The target was a halobacterial output domain-containing protein, and the sequence used may represent just one of its domains.

Target sequence: MSSAVDSAADRPTHHLHHDWSGEEWASDRIVQAIAEYENEHLEDLPPLSNSINPEAIDSAFESTDGSAGKAGCITFSYYGYTVLVQSTGQILIKKN

Starting minibinder: SPADVKVIRFSAGDYRAWIITARTEEDLERARDEVREEVREEIRRSGRPATVHENVNYKADGTIQGVIILRLN

Co-folded model of the target and the binder:
């Protein structure tokens, strides 16, 4: 018999690798991923700019310390998801 | 008060992350200490090398967020 523990279940975490040197913007990758998770067309999702300036994501970790990029992360909510973007290119996405 | 603190946990592959949202720095720091103990125990149980990053973000709505990211190498 399965456990009857009824807690706020952890929703699955989705993981993306983003290459900051590539041609694609991280902000675009995030919206595309969430559209896929929801099984919706991109045009049916609200603009990301309603939640966060896409440039704040895409330019967040440009070097200010010399050769190495700035370490850190950004968090925001978008379309019922919590998104964490790490300077290493790791992007974690979890539905609220 | 712990009741006024929200923690969202992320787990994917070798990554773990905690987003801690609080209304005051005192509550944030208490919650960060608790999460740090959770992180240390996870590292110890894994027996693996680890990298930990921490950030604090002050949000426009007046909340304060602490972010802790663990990578098991």

The site lay mostly on the target's β-strands, which supplied His15, Cys73, Ile74, Thr75, Thr82, Leu84, Gln86, Gln90, Leu92 and Lys94, while loops added Thr13 and Gly72. All structures and changes in binding came from computation on predicted interfaces, and none was measured. Each step made one change to the template, the best binder design up to that point.

## Step 1: H53Y

H53Y was likely a wash for predicted binding and was not kept. In the binder's third strand, His53 had only grazed target Gln86. The larger tyrosine lay against target Gly72 and Cys73 and hydrogen-bonded to the Cys73 backbone. However, binder Asn55 lost its own contact with that cysteine, so gain and loss may have cancelled.

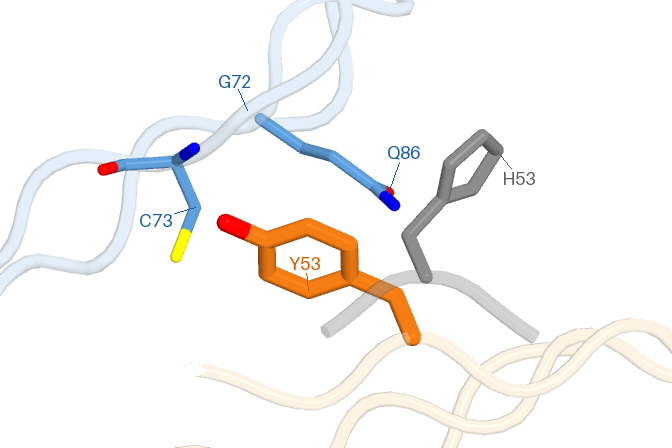
H53Y near target Gly72, Cys73 and Gln86, with the old side chain gray, the new one orange and target residues blue. In every panel, a dashed line is a polar contact in that particular model; the description keeps to bonds found in a majority of the models.

## Step 2: I19N

Predicted binding after I19N was far worse than the template's. Ile19, in the binder's second strand, had rested on target Thr75 and Leu84. The variant could not be placed reliably, so its contacts were unknown. A polar amide was probably a poor substitute for a hydrocarbon beside the leucine.

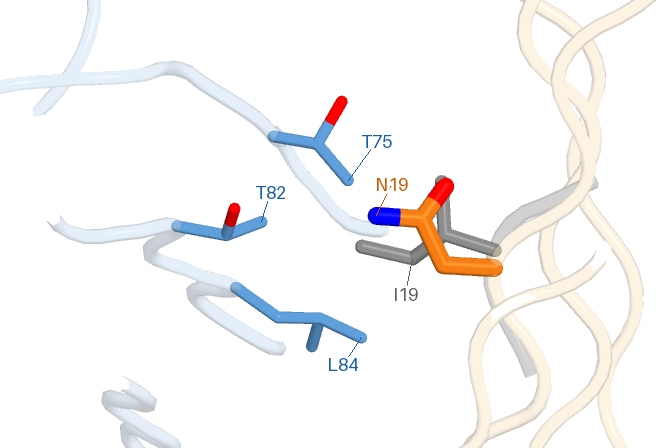
I19N superimposed on the template's pose, beside target Thr75, Thr82 and Leu84.

## Step 3: N55D

With N55D, affinity was expected to increase, and the variant became the template. Asn55, in the binder's third strand, had leaned on target Cys73, whereas aspartate only brushed target Gly72 and Cys73. The change added a negative charge at nearly constant size, but the contacts did not explain the gain.

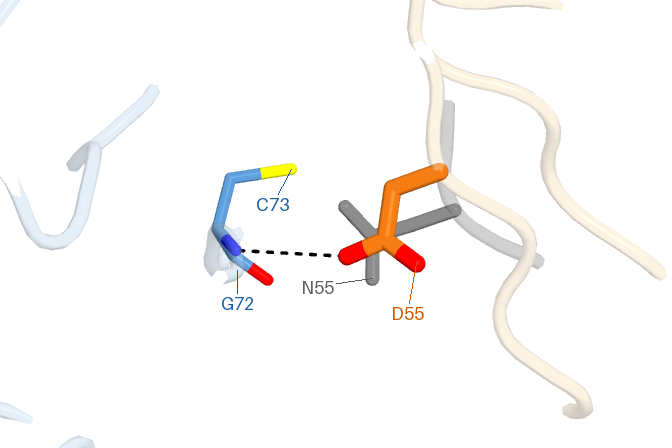
N55D beside target Gly72 and Cys73.

## Step 4: K59T

K59T was modelled as an affinity-reducing change. Lys59, in the binder's third strand, had just reached target Thr75. The shorter threonine made no lasting contact, and binder Gln65 also stopped packing against Thr75. The loss of lysine's reach or charge may have loosened this part of the interface.

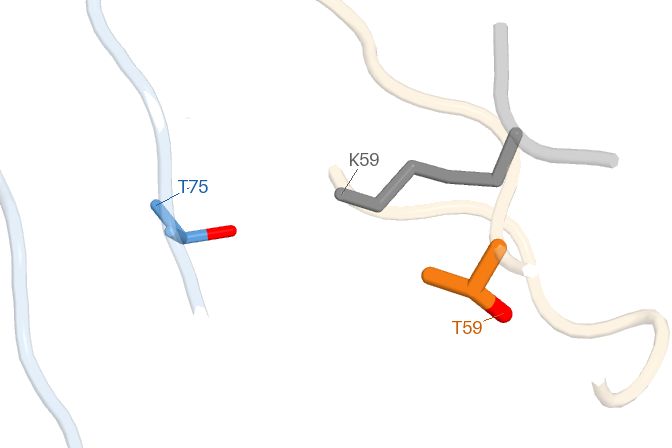
K59T beside target Thr75.

## Step 5: F10Y

F10Y pushed predicted binding sharply downward. Phe10, in the binder's first strand, had nestled among target Thr13, Thr82, Leu92, Ile93 and Lys94. Tyrosine added only a hydroxyl, yet no dependable binding arrangement emerged. The pocket plausibly lacked either room or a hydrogen-bonding partner for that group.

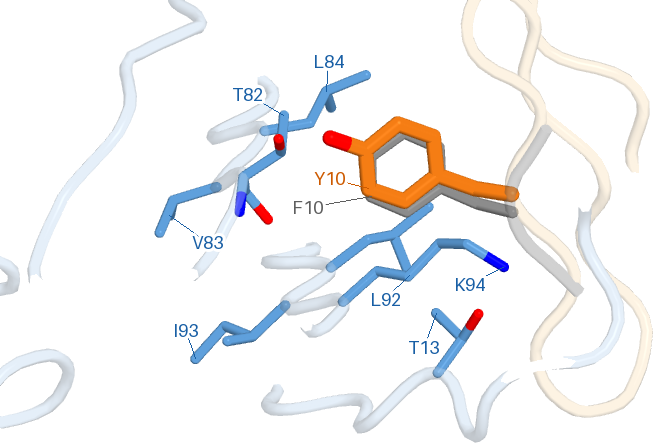
F10Y among target Thr13, Thr82, Leu84, Leu92, Ile93 and Lys94.

## Step 6: E41Y

With E41Y in place, the target was predicted to be engaged about as well as by the template. Position 41 sat in the binder's helix, where neither side chain maintained contact with the target. Binder Ile69 picked up a contact with target Cys73, without evident benefit, and the change was dropped.

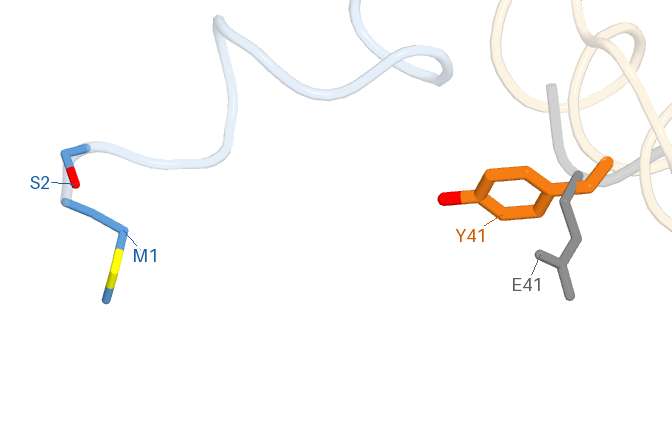
E41Y shown with target Met1 and Ser2.

## Step 7: F10M

F10M was predicted to be a large improvement and joined N55D in the template. Methionine preserved the phenylalanine's contacts with target Thr13, Thr82, Leu92 and Lys94, and traded Ile93 for Leu84. Binder Ile69 also gained contact with target Cys73. Taken with the tyrosine result, this suggested a pocket that suited nonpolar side chains and accommodated a flexible one better than a rigid ring.

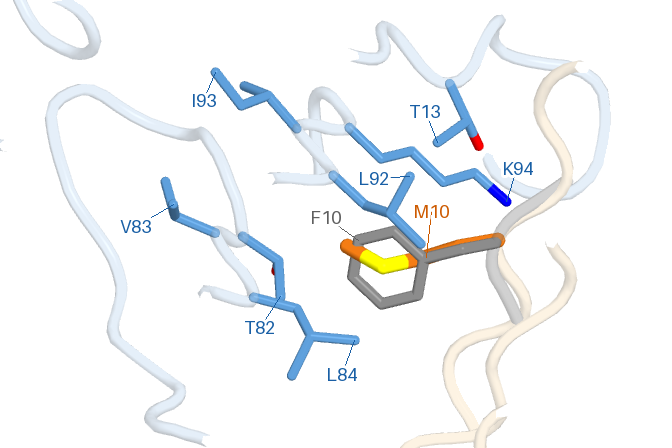
F10M among target Thr13, Thr82, Leu84, Leu92, Ile93 and Lys94.

## Step 8: A12N

Computed binding after A12N was worse than the template's. Ala12, in the binder's first strand, had sat against target Thr13. Asparagine retained that contact, hydrogen-bonded to the Thr13 backbone and reached target His15. The added contacts did not account for the decline, though stripping water from an amide may have cost more than they returned.

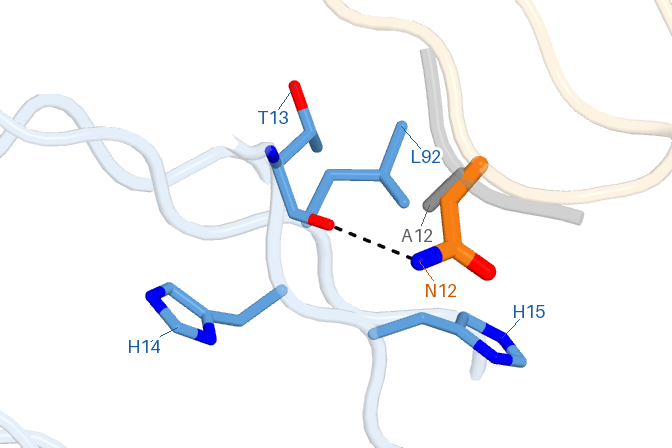
A12N beside target Thr13, His14, His15 and Leu92.

## Step 9: R9I

After R9I, affinity was expected to decrease. Both residues bonded to target Lys94 through the backbone of the binder's first strand, so the local contacts offered no explanation. Binder Ile69 did lose contact with target Cys73, and removing a positive charge might also have mattered. Arginine stayed.

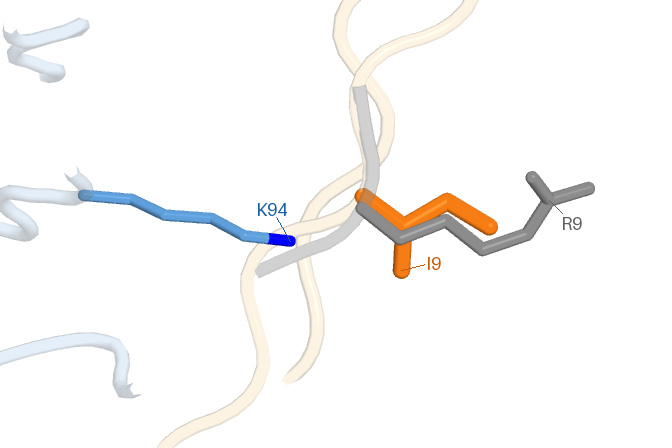
R9I beside target Lys94.

## Step 10: A12D

A12D was modelled as a strongly affinity-reducing change. Aspartate gave up alanine's contact with target Thr13 and instead lay against target His15, forming a hydrogen bond to it. As with asparagine, a new bond accompanied a poorer result. The position seemed to disfavor larger polar groups, especially a carboxylate, which is costly to shield from water.

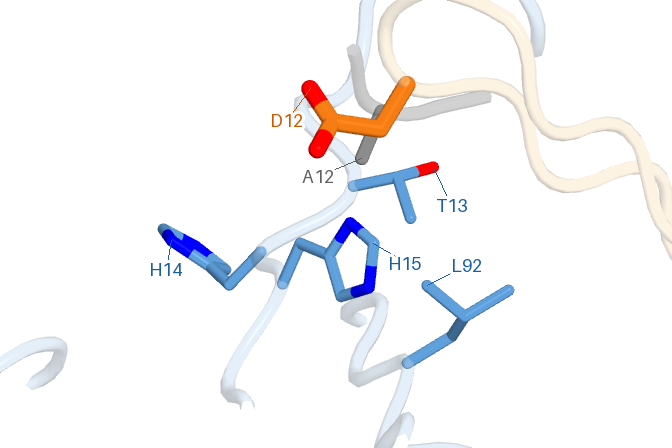
A12D beside target Thr13, His14, His15 and Leu92.

## Step 11: N57L

N57L pushed predicted binding upward and was carried forward. Asn57, in the binder's third strand, had had no stable partner on the target. Leucine settled against target Ile74 and Thr75, although binder Ile69 lost contact with target Cys73. The gain probably came from covering additional nonpolar surface with a hydrophobic side chain.

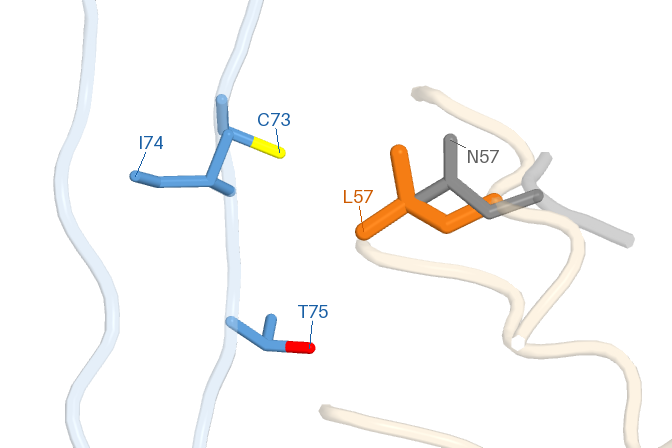
N57L beside target Cys73, Ile74 and Thr75.

## Step 12: Y15H

With Y15H in place, modelled engagement of the target roughly matched the template's. Tyr15, in the binder's second strand, had touched target His15, Gln90 and Leu92. The smaller ring kept the first two contacts, while binder Met10 gained one with target Ile93. Reaching the leucine from here appeared dispensable, but tyrosine was retained.

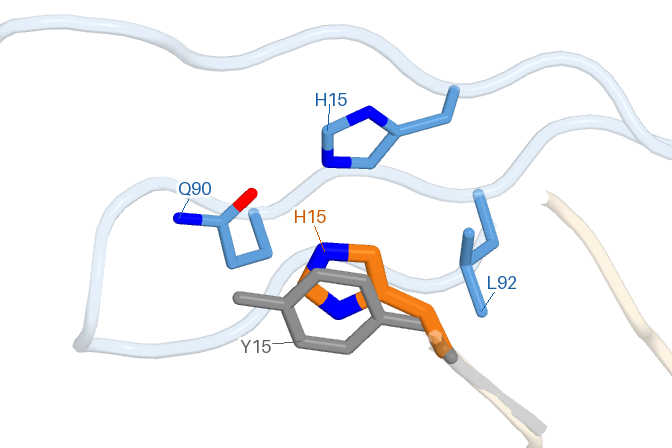
Binder Y15H beside the target's own His15, Gln90 and Leu92.

## Step 13: S11Q

S11Q was likely a wash for computed affinity, leaving the template unchanged. Ser11, in the binder's first strand, had hydrogen-bonded to target Thr13 through its backbone, and glutamine did the same. A bond made by the main chain was presumably insensitive to the longer side chain.

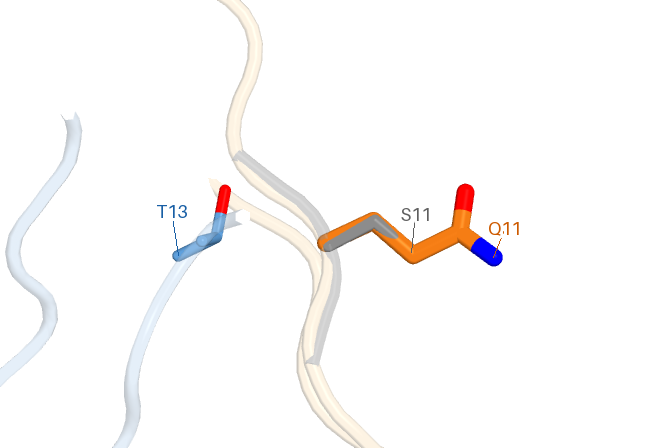
S11Q beside target Thr13.

## Step 14: Y15F

Predicted binding after Y15F was on par with the template's, so tyrosine again stayed. Like histidine, phenylalanine lay against target His15 and Gln90 but missed Leu92. The hydroxyl therefore seemed to contribute little, and any of the three rings served.

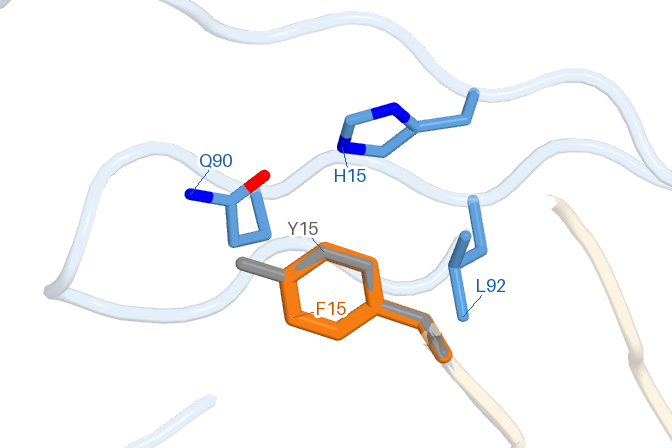
Y15F beside target His15, Gln90 and Leu92.

## Step 15: H53Y

When H53Y was applied to the newer template, affinity was expected to stay put. Tyrosine again replaced a glancing contact with target Gln86 by packing against Gly72 and Cys73, this time bonding to the Gly72 backbone. Binder Leu57 exchanged target Ile74 for Cys73. Once more, a neighbor's rearrangement may have offset the new contacts, and histidine remained.

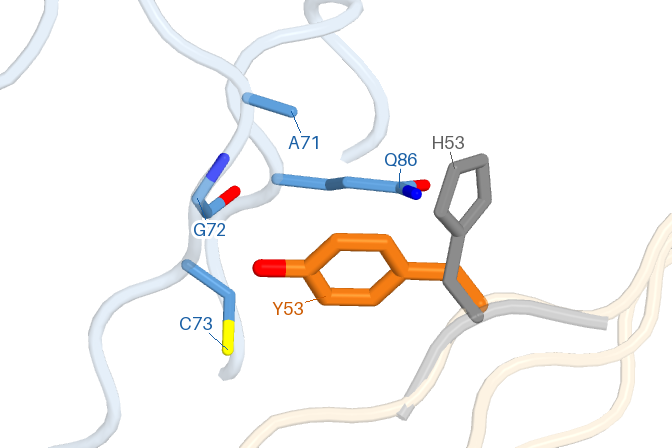
H53Y beside target Ala71, Gly72, Cys73 and Gln86.

## Step 16: S11A

S11A was modelled as an affinity-neutral change and was not adopted. Alanine lacked serine's hydroxyl but preserved the backbone bond to target Thr13, supporting the view that this position acted through its main chain.

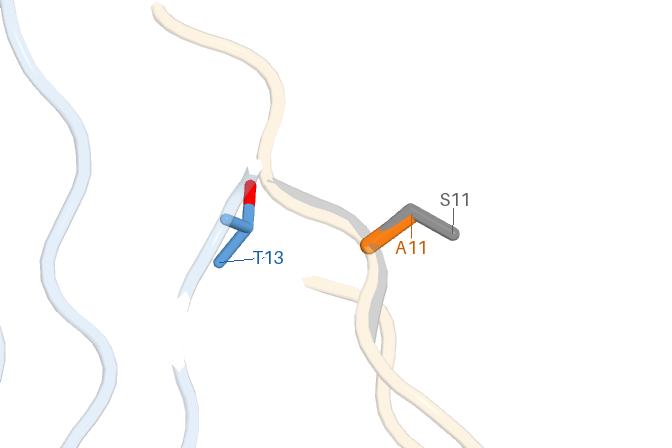
S11A beside target Thr13.

## Step 17: D55N

D55N, a reversal of step 3, moved predicted binding essentially nowhere. In this template, aspartate and asparagine both rested against target Cys73. Aspartate was kept, but its earlier advantage apparently depended on the surrounding sequence, which had since acquired F10M and N57L.

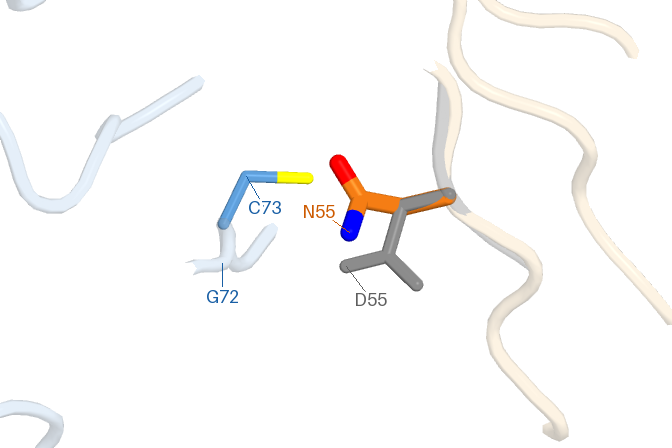
D55N beside target Gly72 and Cys73.

## Step 18: S11F

With S11F in place, the target was predicted to be held about as well as before, and serine stayed. The backbone bond to target Thr13 survived even this bulky ring. Next door, binder Met10 swapped target Leu84 for Ile93, hinting that the leucine contact alone did not explain methionine's advantage.

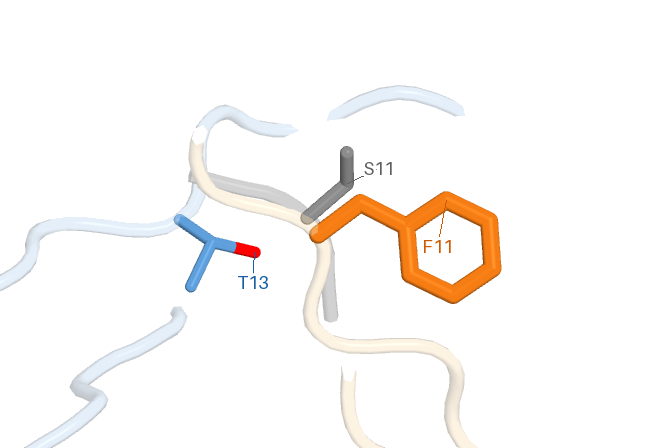
S11F beside target Thr13.

## Step 19: A17F

A17F was predicted to be a severe setback and was discarded. Ala17, in the binder's second strand, had lightly touched target Leu84 and Leu92, and the variant yielded no trustworthy placement. Alanine's slight contact probably marked a narrow gap, with too little space for a phenyl ring.

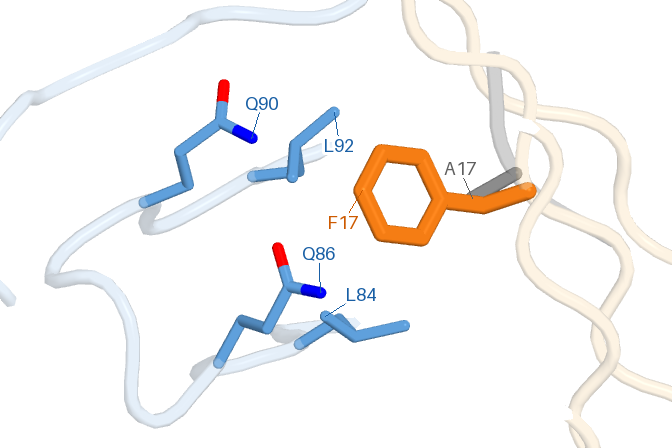
A17F beside target Leu84, Gln86, Gln90 and Leu92.

## The resulting design

The best design combined F10M, N55D and N57L. It had a confidently modelled interface and was predicted to bind far better than the starting minibinder.

Final sequence: SPADVKVIRMSAGDYRAWIITARTEEDLERARDEVREEVREEIRRSGRPATVHEDVLYKADGTIQGVIILRLN

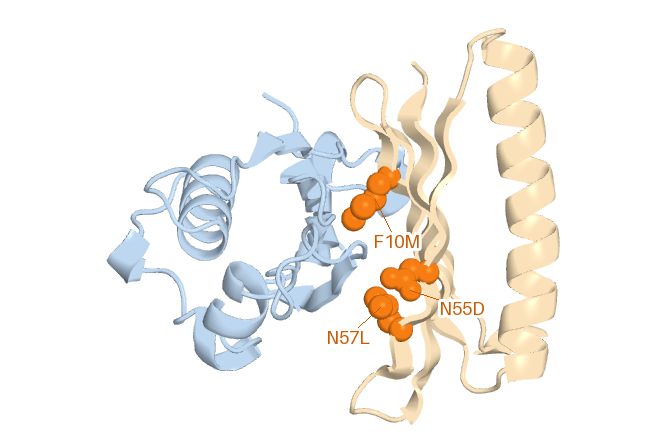
The final complex, with the target pale blue, the binder pale orange and the side chains changed by F10M, N55D and N57L as orange spheres.

The predictions favored well-fitted nonpolar side chains on the binder's strands. Flexible Met10 gave the largest gain, sitting among target Thr13, Thr82, Leu84, Leu92 and Lys94. Leu57 extended the interface onto target Ile74 and Thr75, while binder Ile8, Ile19, Val67 and Ile69 supplied further hydrophobic packing.

Hydrogen bonds complemented this surface. The backbones of binder Arg9 and Ser11 bonded to target Lys94 and Thr13, respectively, and binder Lys59 and Gln65 bonded to target Thr75. Arg9 and Lys59 each outperformed the one replacement tried. Binder position 11 accepted varied side chains, position 15 accepted each ring tested, tyrosine added nothing at 41 or 53, and position 55 ultimately took aspartate or asparagine equally well.

The predictions argued against tyrosine at binder position 10, asparagine at 19, larger polar residues at 12 and a bulky ring at 17. At those last two positions they favored keeping alanine, even where a replacement at 12 offered an extra hydrogen bond.